Researcher: What surface does the binder cover? The target is rubrerythrin from Thermodesulfobacteriota.

Target sequence: MASIFKAADVALAAMEVEQRGKAFYDHLVEVSEDPRTKELFAYLAEEEVAHENTFREMYDRIKDVAMPAWCNEEEFLNYLRSLIDTHTLFVYGDLEVVKEKVKTREDAMRLAMSFEKDSILFFKEMKDFVPESEKKHVEECIEEERSHLRKLTGMR

Starting binder sequence: QSIEDQIAYATVVLMFLALVLRKLRRQLRILEDILDDDPDDDDVKRKISSVRRRISFVRRFQAFFKRKLRELESQ

The predicted pose of the binder on its target:
């Protein structure tokens, strides 16, 4: 039976991506010895939880939608599976690179601030295509991320 | 399949692609920082090229779904 990607399947993939992100940062908290570095990785882990919750809430309003006929491209389905299954790129690549790069508190702060800026960009992109009823919620997420960036900048 | 259902599906896919793009951008920034510290690291250069190709591919799918979403919303 050919796989059919319902909206539920795509949403589960998105939540899996966010859960892997949290697991990654939780691991870094456990292996880091510097308390300030642990705190920053714990902060990043909480960011992944916040993003997962935002996506779950939006999905709960959209579920039970089948893939449209104009979207039955094998290339897309294979690519989506590849993105979900890029274990090395998402988990091992990020972990290995972060361990190599994050050796000091200054490194961890730079990474956290960069990730916060990426989160702001992420929510700004979502705002362009989510329903009007969701735009105010997304704007609140953007402002929350900006507040986090200001806090990180002050902690330097 | 109703127009509303098609819009909903496209929206969920766009949300997912945005998540993937954020992840790839984060990886690219880290790799670029590493390359700045060691400009002759050929392994890092190859990883950067791979990540950039994936970003381009994701953006192609984003453009498709954004265009489709606009078409659906104009109906």
């Amino acid at each position: 039976m050919a796989s059919i990607f319902k909206a539920a399947d795509v949403a589960l993939a998105a939540m899996e991506v966010e859960q892997r992100g949290k697991a990654f940062y939780d691991h870094l908290v456990e292996v880091s010895e510097d308390p300030r570095t642990k705190e920053l990785f714990a902060y990043l882990a909480e960011e992944e939880v916040a993003h997962e919750n935002t996506f779950r809430e939006m999905y709960d309003r959209i579920k039970d939608v089948a893939m449209p006929a104009w979207c039955n491209e094998e290339e897309f389905l294979n690519y989506l599976r590849s993105l979900i299954d890029t274990h090395t790129l998402f988990v091992y690549g990020d972990l290995e690179v972060v361990k190599e790069k994050v050796k000091t508190r200054e490194d961890a702060m730079r990474l956290a601030m960069s990730f916060e800026k990426d989160s702001i960009l992420f929510f700004k992109e979502m705002k362009d295509f989510v329903p009007e009823s969701e735009k105010k919620h997304v704007e609140e997420c953007i402002e929350e991320e900006r507040s986090h960036l200001r806090k990180l900048t002050g902690m330097r | 399949q109703s127009i509303e259902d098609q819009i909903a599906y496209a929206t969920v896919v766009l949300m997912f692609l945005a998540l993937v793009l954020r992840k790839l951008r984060r990886q690219l920034r880290i790799l670029e920082d590493i390359l700045d510290d060691d400009p002759d690291d050929d392994d890092v250069k190859r990883k950067i090229s791979s990540v950039r190709r994936r970003i381009s591919f994701v953006r192609r799918f984003q453009a498709f779904f954004k265009r489709k979403l606009r078409e659906l919303e104009s109906q």

Modeller: A long, largely hydrophobic stretch of helices and loops with acidic residues among them, which this 75-residue minibinder meets with two helices. All structures and outcomes here are computational predictions, not assay results. Each design is compared with the working design, meaning the best so far, initially the starting binder.

Researcher: In the first helix, binder Tyr9 sits against target Lys6, Ala7, Ala66, Met67, Pro68 and Cys71, while Ala10 grazes target Trp70. Phenylalanine in place of Tyr9, with glutamate in place of Ala10, would impair predicted recognition. True?

Modeller: True, severely, and no reliable binding arrangement emerges. Losing the hydroxyl or putting a charge beside Trp70 could be responsible; this design cannot separate them.

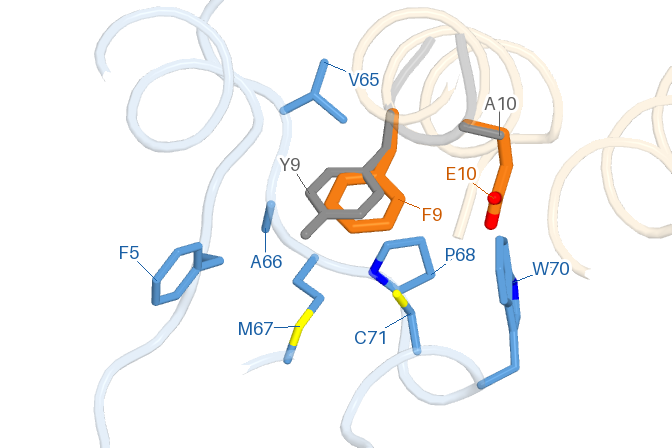
Phenylalanine in place of Tyr9 and glutamate in place of Ala10, overlaid on the earlier pose near target Pro68 and Trp70, with old side chains gray, new ones orange and target residues blue. Throughout, dashed lines are the polar contacts of just the one model drawn; some don't hold up in repeat predictions, and the text doesn't count them.

Researcher: Binder Phe16 touches target Val10, Ala13, Ala14, Leu80 and Leu83. True or false: leucine in place of Phe16 would boost predicted affinity.

Modeller: False; it stays level. Leucine keeps the first three but loses Leu80 and Leu83, apparently still covering enough of this greasy patch.

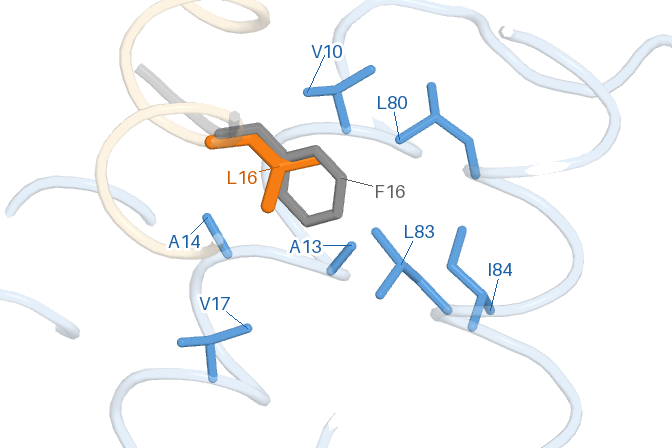
Leucine in place of Phe16, with target Val10, Ala14, Leu80 and Leu83.

Researcher: Back to binder Tyr9, between the target's first residues and its Pro68 loop. Any binding penalty from arginine in place of Tyr9?

Modeller: Yes, a large predicted penalty, with no dependable pose. A flexible, charged chain probably substitutes poorly for a ring in this mostly nonpolar niche.

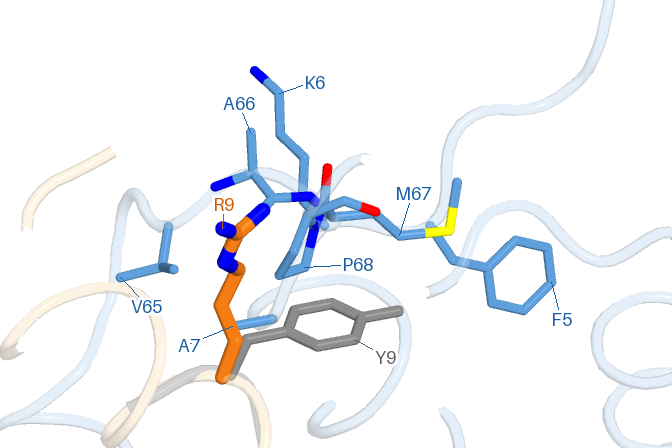
Arginine in place of Tyr9, overlaid on the earlier pose near target Lys6, Met67 and Pro68.

Researcher: Binder Thr11 only brushes target Ile62, Phe129, Val130 and Pro131. Imagine leucine in place of Thr11. How would affinity compare?

Modeller: It is predicted to be roughly unchanged. Leucine settles against Phe129 and Pro131, but the added contact brings no evident benefit.

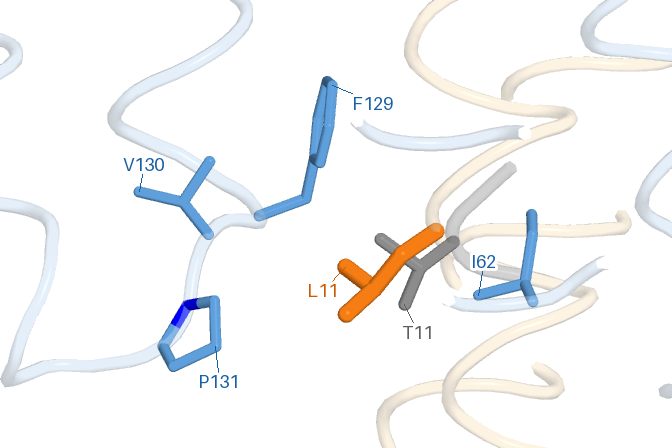
Leucine in place of Thr11, with target Phe129 and Pro131.

Researcher: In the second helix, binder Gln62 hardly reaches target Glu125. Arginine in place of Gln62 would impair recognition. True?

Modeller: Not true; predicted recognition stays steady. Arginine forms a salt bridge with Glu125 while binder Arg25 loses its own, so one pairing may simply displace another.

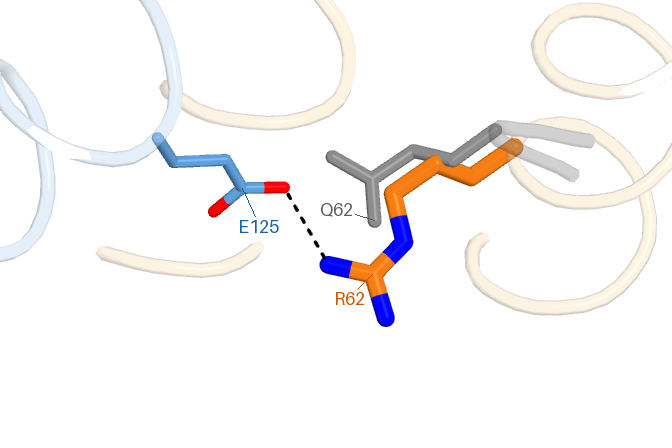
Arginine in place of Gln62, with target Glu125.

Researcher: Binder Val20 rests on target Leu83. True or false: leucine in place of Val20 would raise affinity.

Modeller: False; computed affinity holds level. Leucine also reaches target Phe90, but binder Phe16 loses Leu83, among other losses that may cancel the gain.

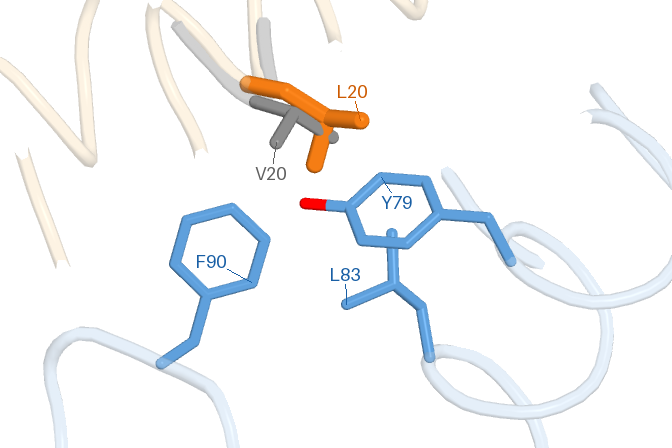
Leucine in place of Val20, with target Leu83 and Phe90.

Researcher: Binder Tyr9 has target Lys6 among its neighbours. Any penalty from glutamate in place of Tyr9?

Modeller: Yes, a heavy one is predicted, and the binder's placement becomes uncertain. Since both charges fare badly, the niche likely favors an uncharged ring.

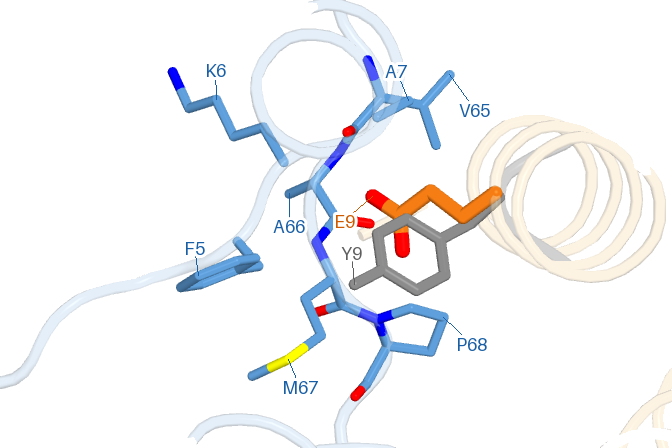
Glutamate in place of Tyr9, overlaid on the earlier pose near target Lys6, Met67 and Pro68.

Researcher: Binder Arg54 makes a hydrogen bond involving backbone with target Tyr79. Imagine lysine in place of Arg54. How would affinity compare?

Modeller: Comparable, by prediction. Lysine preserves both that bond and the positive charge, which may be why little changes.

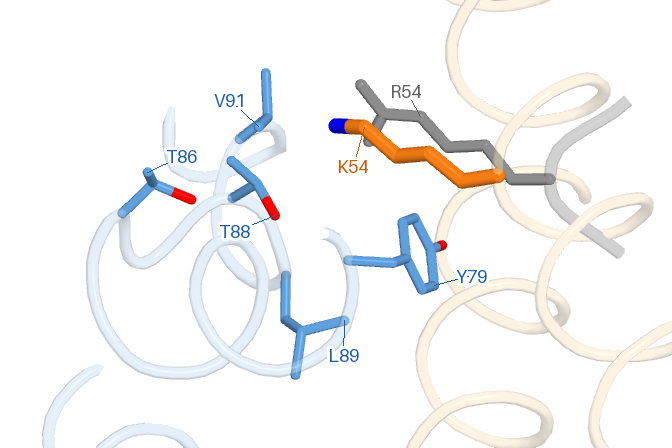
Lysine in place of Arg54, with target Tyr79 and Thr88.

Researcher: Binder Leu14 leans on target Phe129. Phenylalanine in place of Leu14 would impair recognition. True?

Modeller: Not true; modelled recognition is about the same. The ring adds target Met126, but binder Met15 loses Phe129 and Arg25 loses its bridge to target Glu125. Contacts seem merely redistributed.

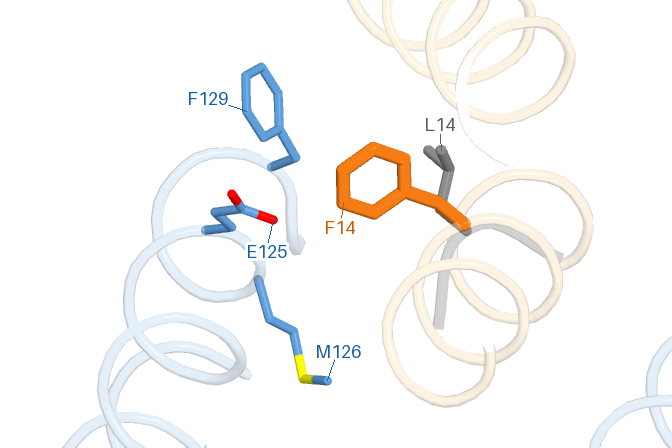
Phenylalanine in place of Leu14, with target Met126 and Phe129.

Researcher: Binder Phe16 still covers the target patch around Val10 and Leu80. True or false: serine in place of Phe16 would boost affinity.

Modeller: False; predicted affinity goes down, and the pose cannot be trusted. Given that leucine is tolerated, this position probably needs hydrophobic bulk, which small, polar serine lacks.

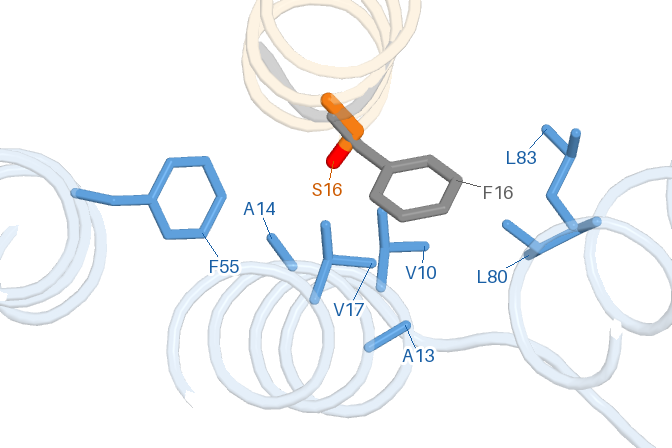
Serine in place of Phe16, overlaid on the earlier pose near target Val10, Ala14 and Leu80.

Researcher: Binder Asp37 has no lasting contact with the target. Any penalty from glutamate in place of Asp37?

Modeller: None is predicted, and no bonus either. The longer chain forms a salt bridge with target Lys101, perhaps too exposed to water to matter. The starting binder remains the working design.

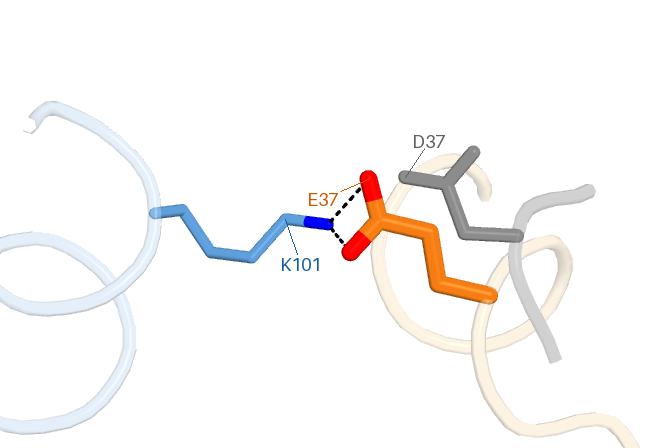
Glutamate in place of Asp37, with target Lys101.

Researcher: Binder Val12 touches target Ala7, Val10, Ala11 and Ile62, while Glu73 has no steady partner. Imagine alanine in place of Val12 together with arginine in place of Glu73. How would affinity compare?

Modeller: Predicted affinity is higher, and both replacements enter the working design. Ala12 lies against target Tyr59 and Ile62, and binder positions 12 and 16 gain backbone hydrogen bonds with Tyr59. Arg73 bonds to the backbone of target Phe129, and binder Asp5 pairs with target Lys63. Alanine may make room for Tyr59 while arginine secures the helix end, but neither can take sole credit.

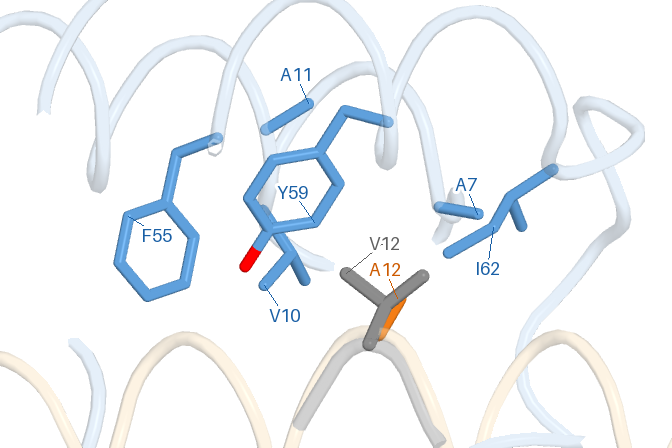
Alanine in place of Val12, with target Val10, Tyr59 and Ile62.

Researcher: Binder Arg73 now hydrogen-bonds to the backbone of target Phe129. Tryptophan in place of Arg73 would impair recognition. True?

Modeller: True, predicted recognition suffers, so arginine stays. Tryptophan rests on target Pro131 without that bond, and binder Ala12 loses target Tyr59. The site seems to favor a long hydrogen-bond donor over aromatic bulk.

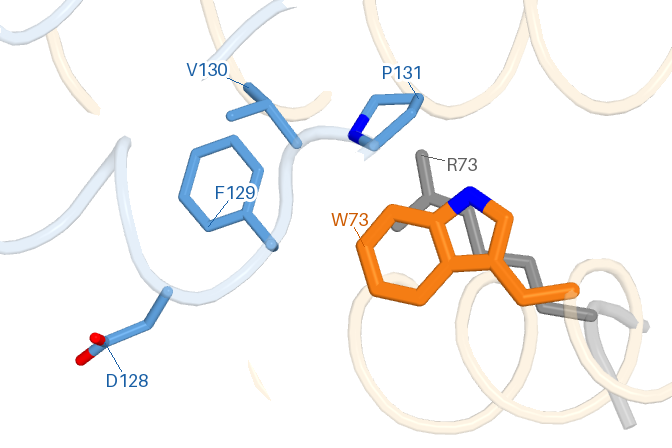
Tryptophan in place of Arg73, with target Phe129 and Pro131.

Researcher: Binder Arg22 forms salt bridges with target Glu18 and Glu48, hydrogen-bonds to His51, and touches Asp118 and Phe122. True or false: histidine in place of Arg22 would boost affinity.

Modeller: True, computed affinity goes up, and histidine joins the working design. It gives up the bridges and the His51 bond, and nestles against target Asp118, Ser119 and Phe122. A compact polar ring may fit better here, with less cost for shedding water than a charged arginine.

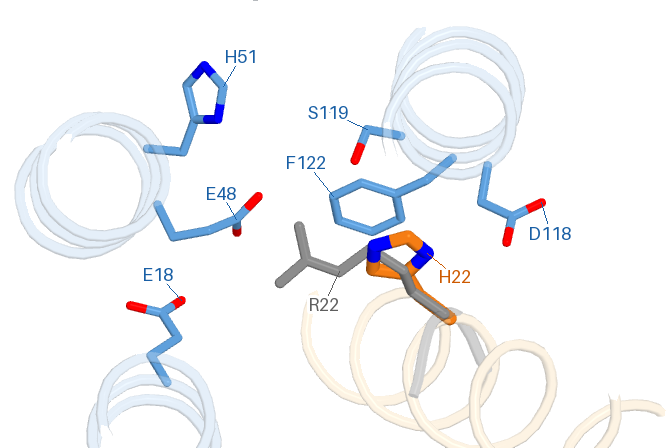
Histidine in place of Arg22, with target Glu18, Glu48, Asp118, Ser119 and Phe122.

Researcher: In the second helix, binder Arg46 makes no steady contact, and Lys68 lies against target Trp70. Any penalty from lysine in place of Arg46 plus leucine in place of Lys68?

Modeller: Yes, a large predicted penalty, with no convincing pose. Position 68 is the likelier cause because it touches the target, though the pair cannot establish that.

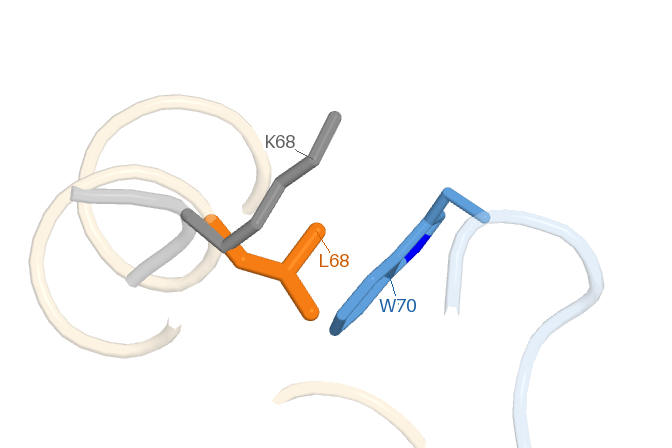
Leucine in place of Lys68, overlaid on the earlier pose beside target Trp70.

Researcher: Imagine only isoleucine in place of Lys68, the binder residue on target Trp70. How would affinity compare?

Modeller: Far lower, by prediction, again without a reliable pose, so changing this position alone can do the damage. Lysine may lay its long chain along the indole with its charge near the ring or in water, which neither branched hydrophobic residue can imitate.

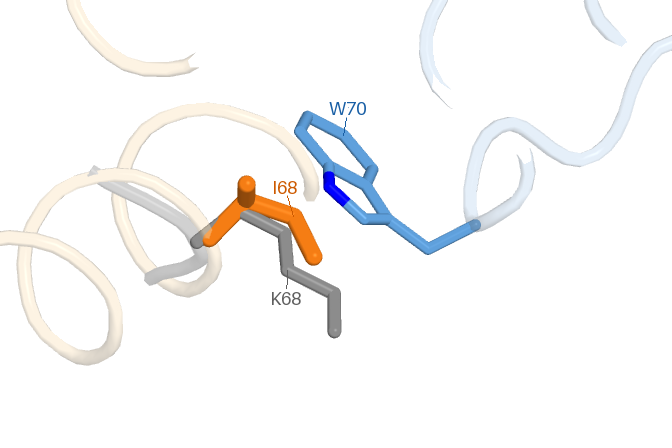
Isoleucine in place of Lys68, overlaid on the earlier pose beside target Trp70.

Researcher: Binder His22 touches target Asp118, Ser119 and Phe122. Valine in place of His22 would impair recognition. True?

Modeller: True, modelled recognition falls sharply. Valine keeps Asp118 and Phe122 but misses Ser119, and farther away binder Asp5, Tyr9 and Ala12 lose polar contacts. Histidine and arginine both fare better, suggesting that the site needs more reach and polarity than valine offers.

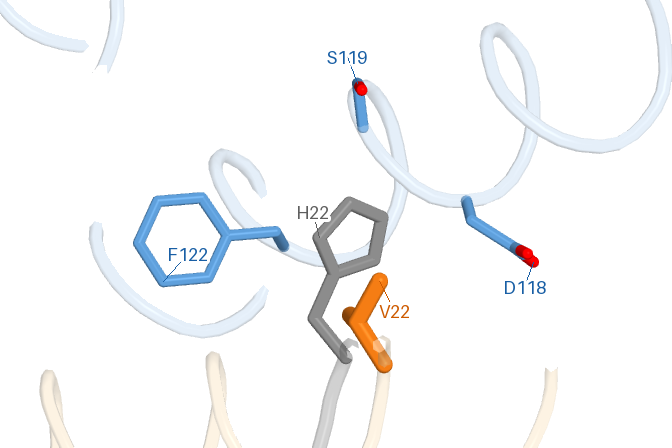
Valine in place of His22, with target Asp118, Ser119 and Phe122.

Researcher: Binder Arg26 lies on target Phe115 and hydrogen-bonds to its backbone and to Ser119. True or false: phenylalanine in place of Arg26 would boost affinity.

Modeller: True, predicted affinity rises, and the working design takes this replacement. The hydrogen bonds disappear, and the ring sits against target Ser114 and Phe115. Covering an aromatic patch with a nonpolar ring probably outweighs those bonds.

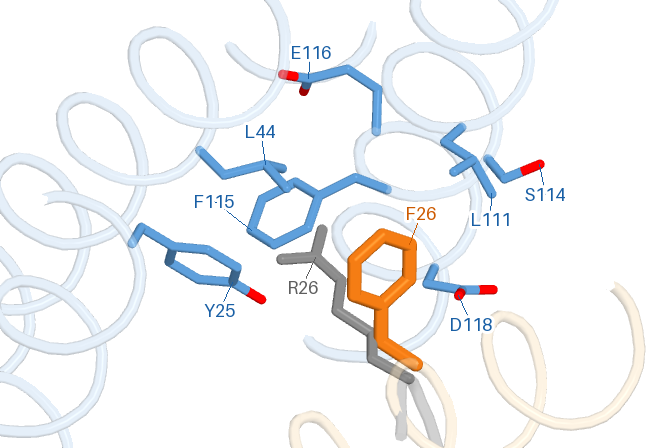
Phenylalanine in place of Arg26, with target Leu111, Ser114 and Phe115.

Researcher: Binder Leu69 touches target Phe129. Any penalty from phenylalanine in place of Leu69?

Modeller: Yes, a penalty is predicted, so leucine stays. The ring still meets Phe129, but binder Ala18 loses its contact with that residue and Arg73 its hydrogen bond. The extra bulk may crowd them out.

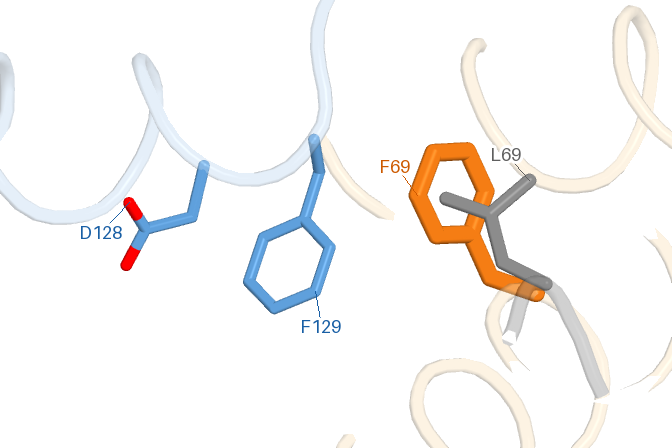
Phenylalanine in place of Leu69, with target Asp128 and Phe129.

Researcher: Which design comes out best overall?

Modeller: The one with alanine in place of Val12, histidine in place of Arg22, phenylalanine in place of Arg26 and arginine in place of Glu73. It is predicted to bind far better than the starting binder, with a confidently modelled interface.

Final sequence: QSIEDQIAYATAVLMFLALVLHKLRFQLRILEDILDDDPDDDDVKRKISSVRRRISFVRRFQAFFKRKLRELRSQ

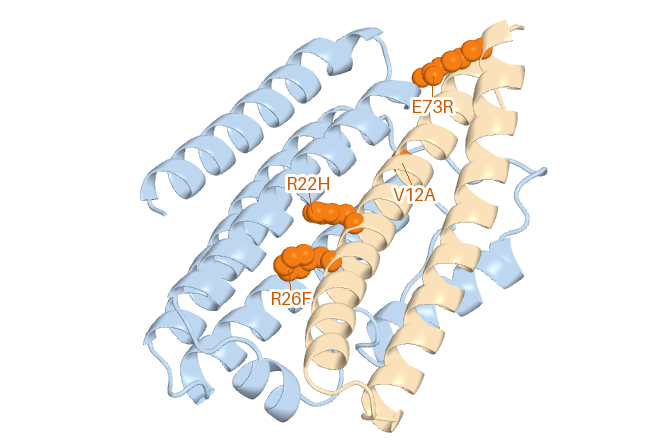
The whole final complex, with the target pale blue, the binder pale orange and side chains that differ from the start as orange spheres.

Researcher: What does this target want from a binder?

Modeller: The predictions favor tyrosine at binder position 9, by the target's Pro68 loop, a sizeable hydrophobic residue at 16, over target Val10 and Ala14, and lysine at 68, against target Trp70. They favor histidine at 22, beside target Ser119 and Phe122, and phenylalanine at 26, on target Phe115. Leucine at 69 and arginine at 73 suit target Phe129, and alanine at 12 suits target Tyr59, though its benefit appears only together with Arg73.

They argue against charge at binder position 9, serine at 16, valine at 22, branched hydrophobic residues at 68, and large rings at 69 or 73. Extra bulk at 11, 14 or 20 and new salt bridges from 37 or 62 bring no predicted gain, so a side chain's fit to its site appears to matter more than simply adding contacts.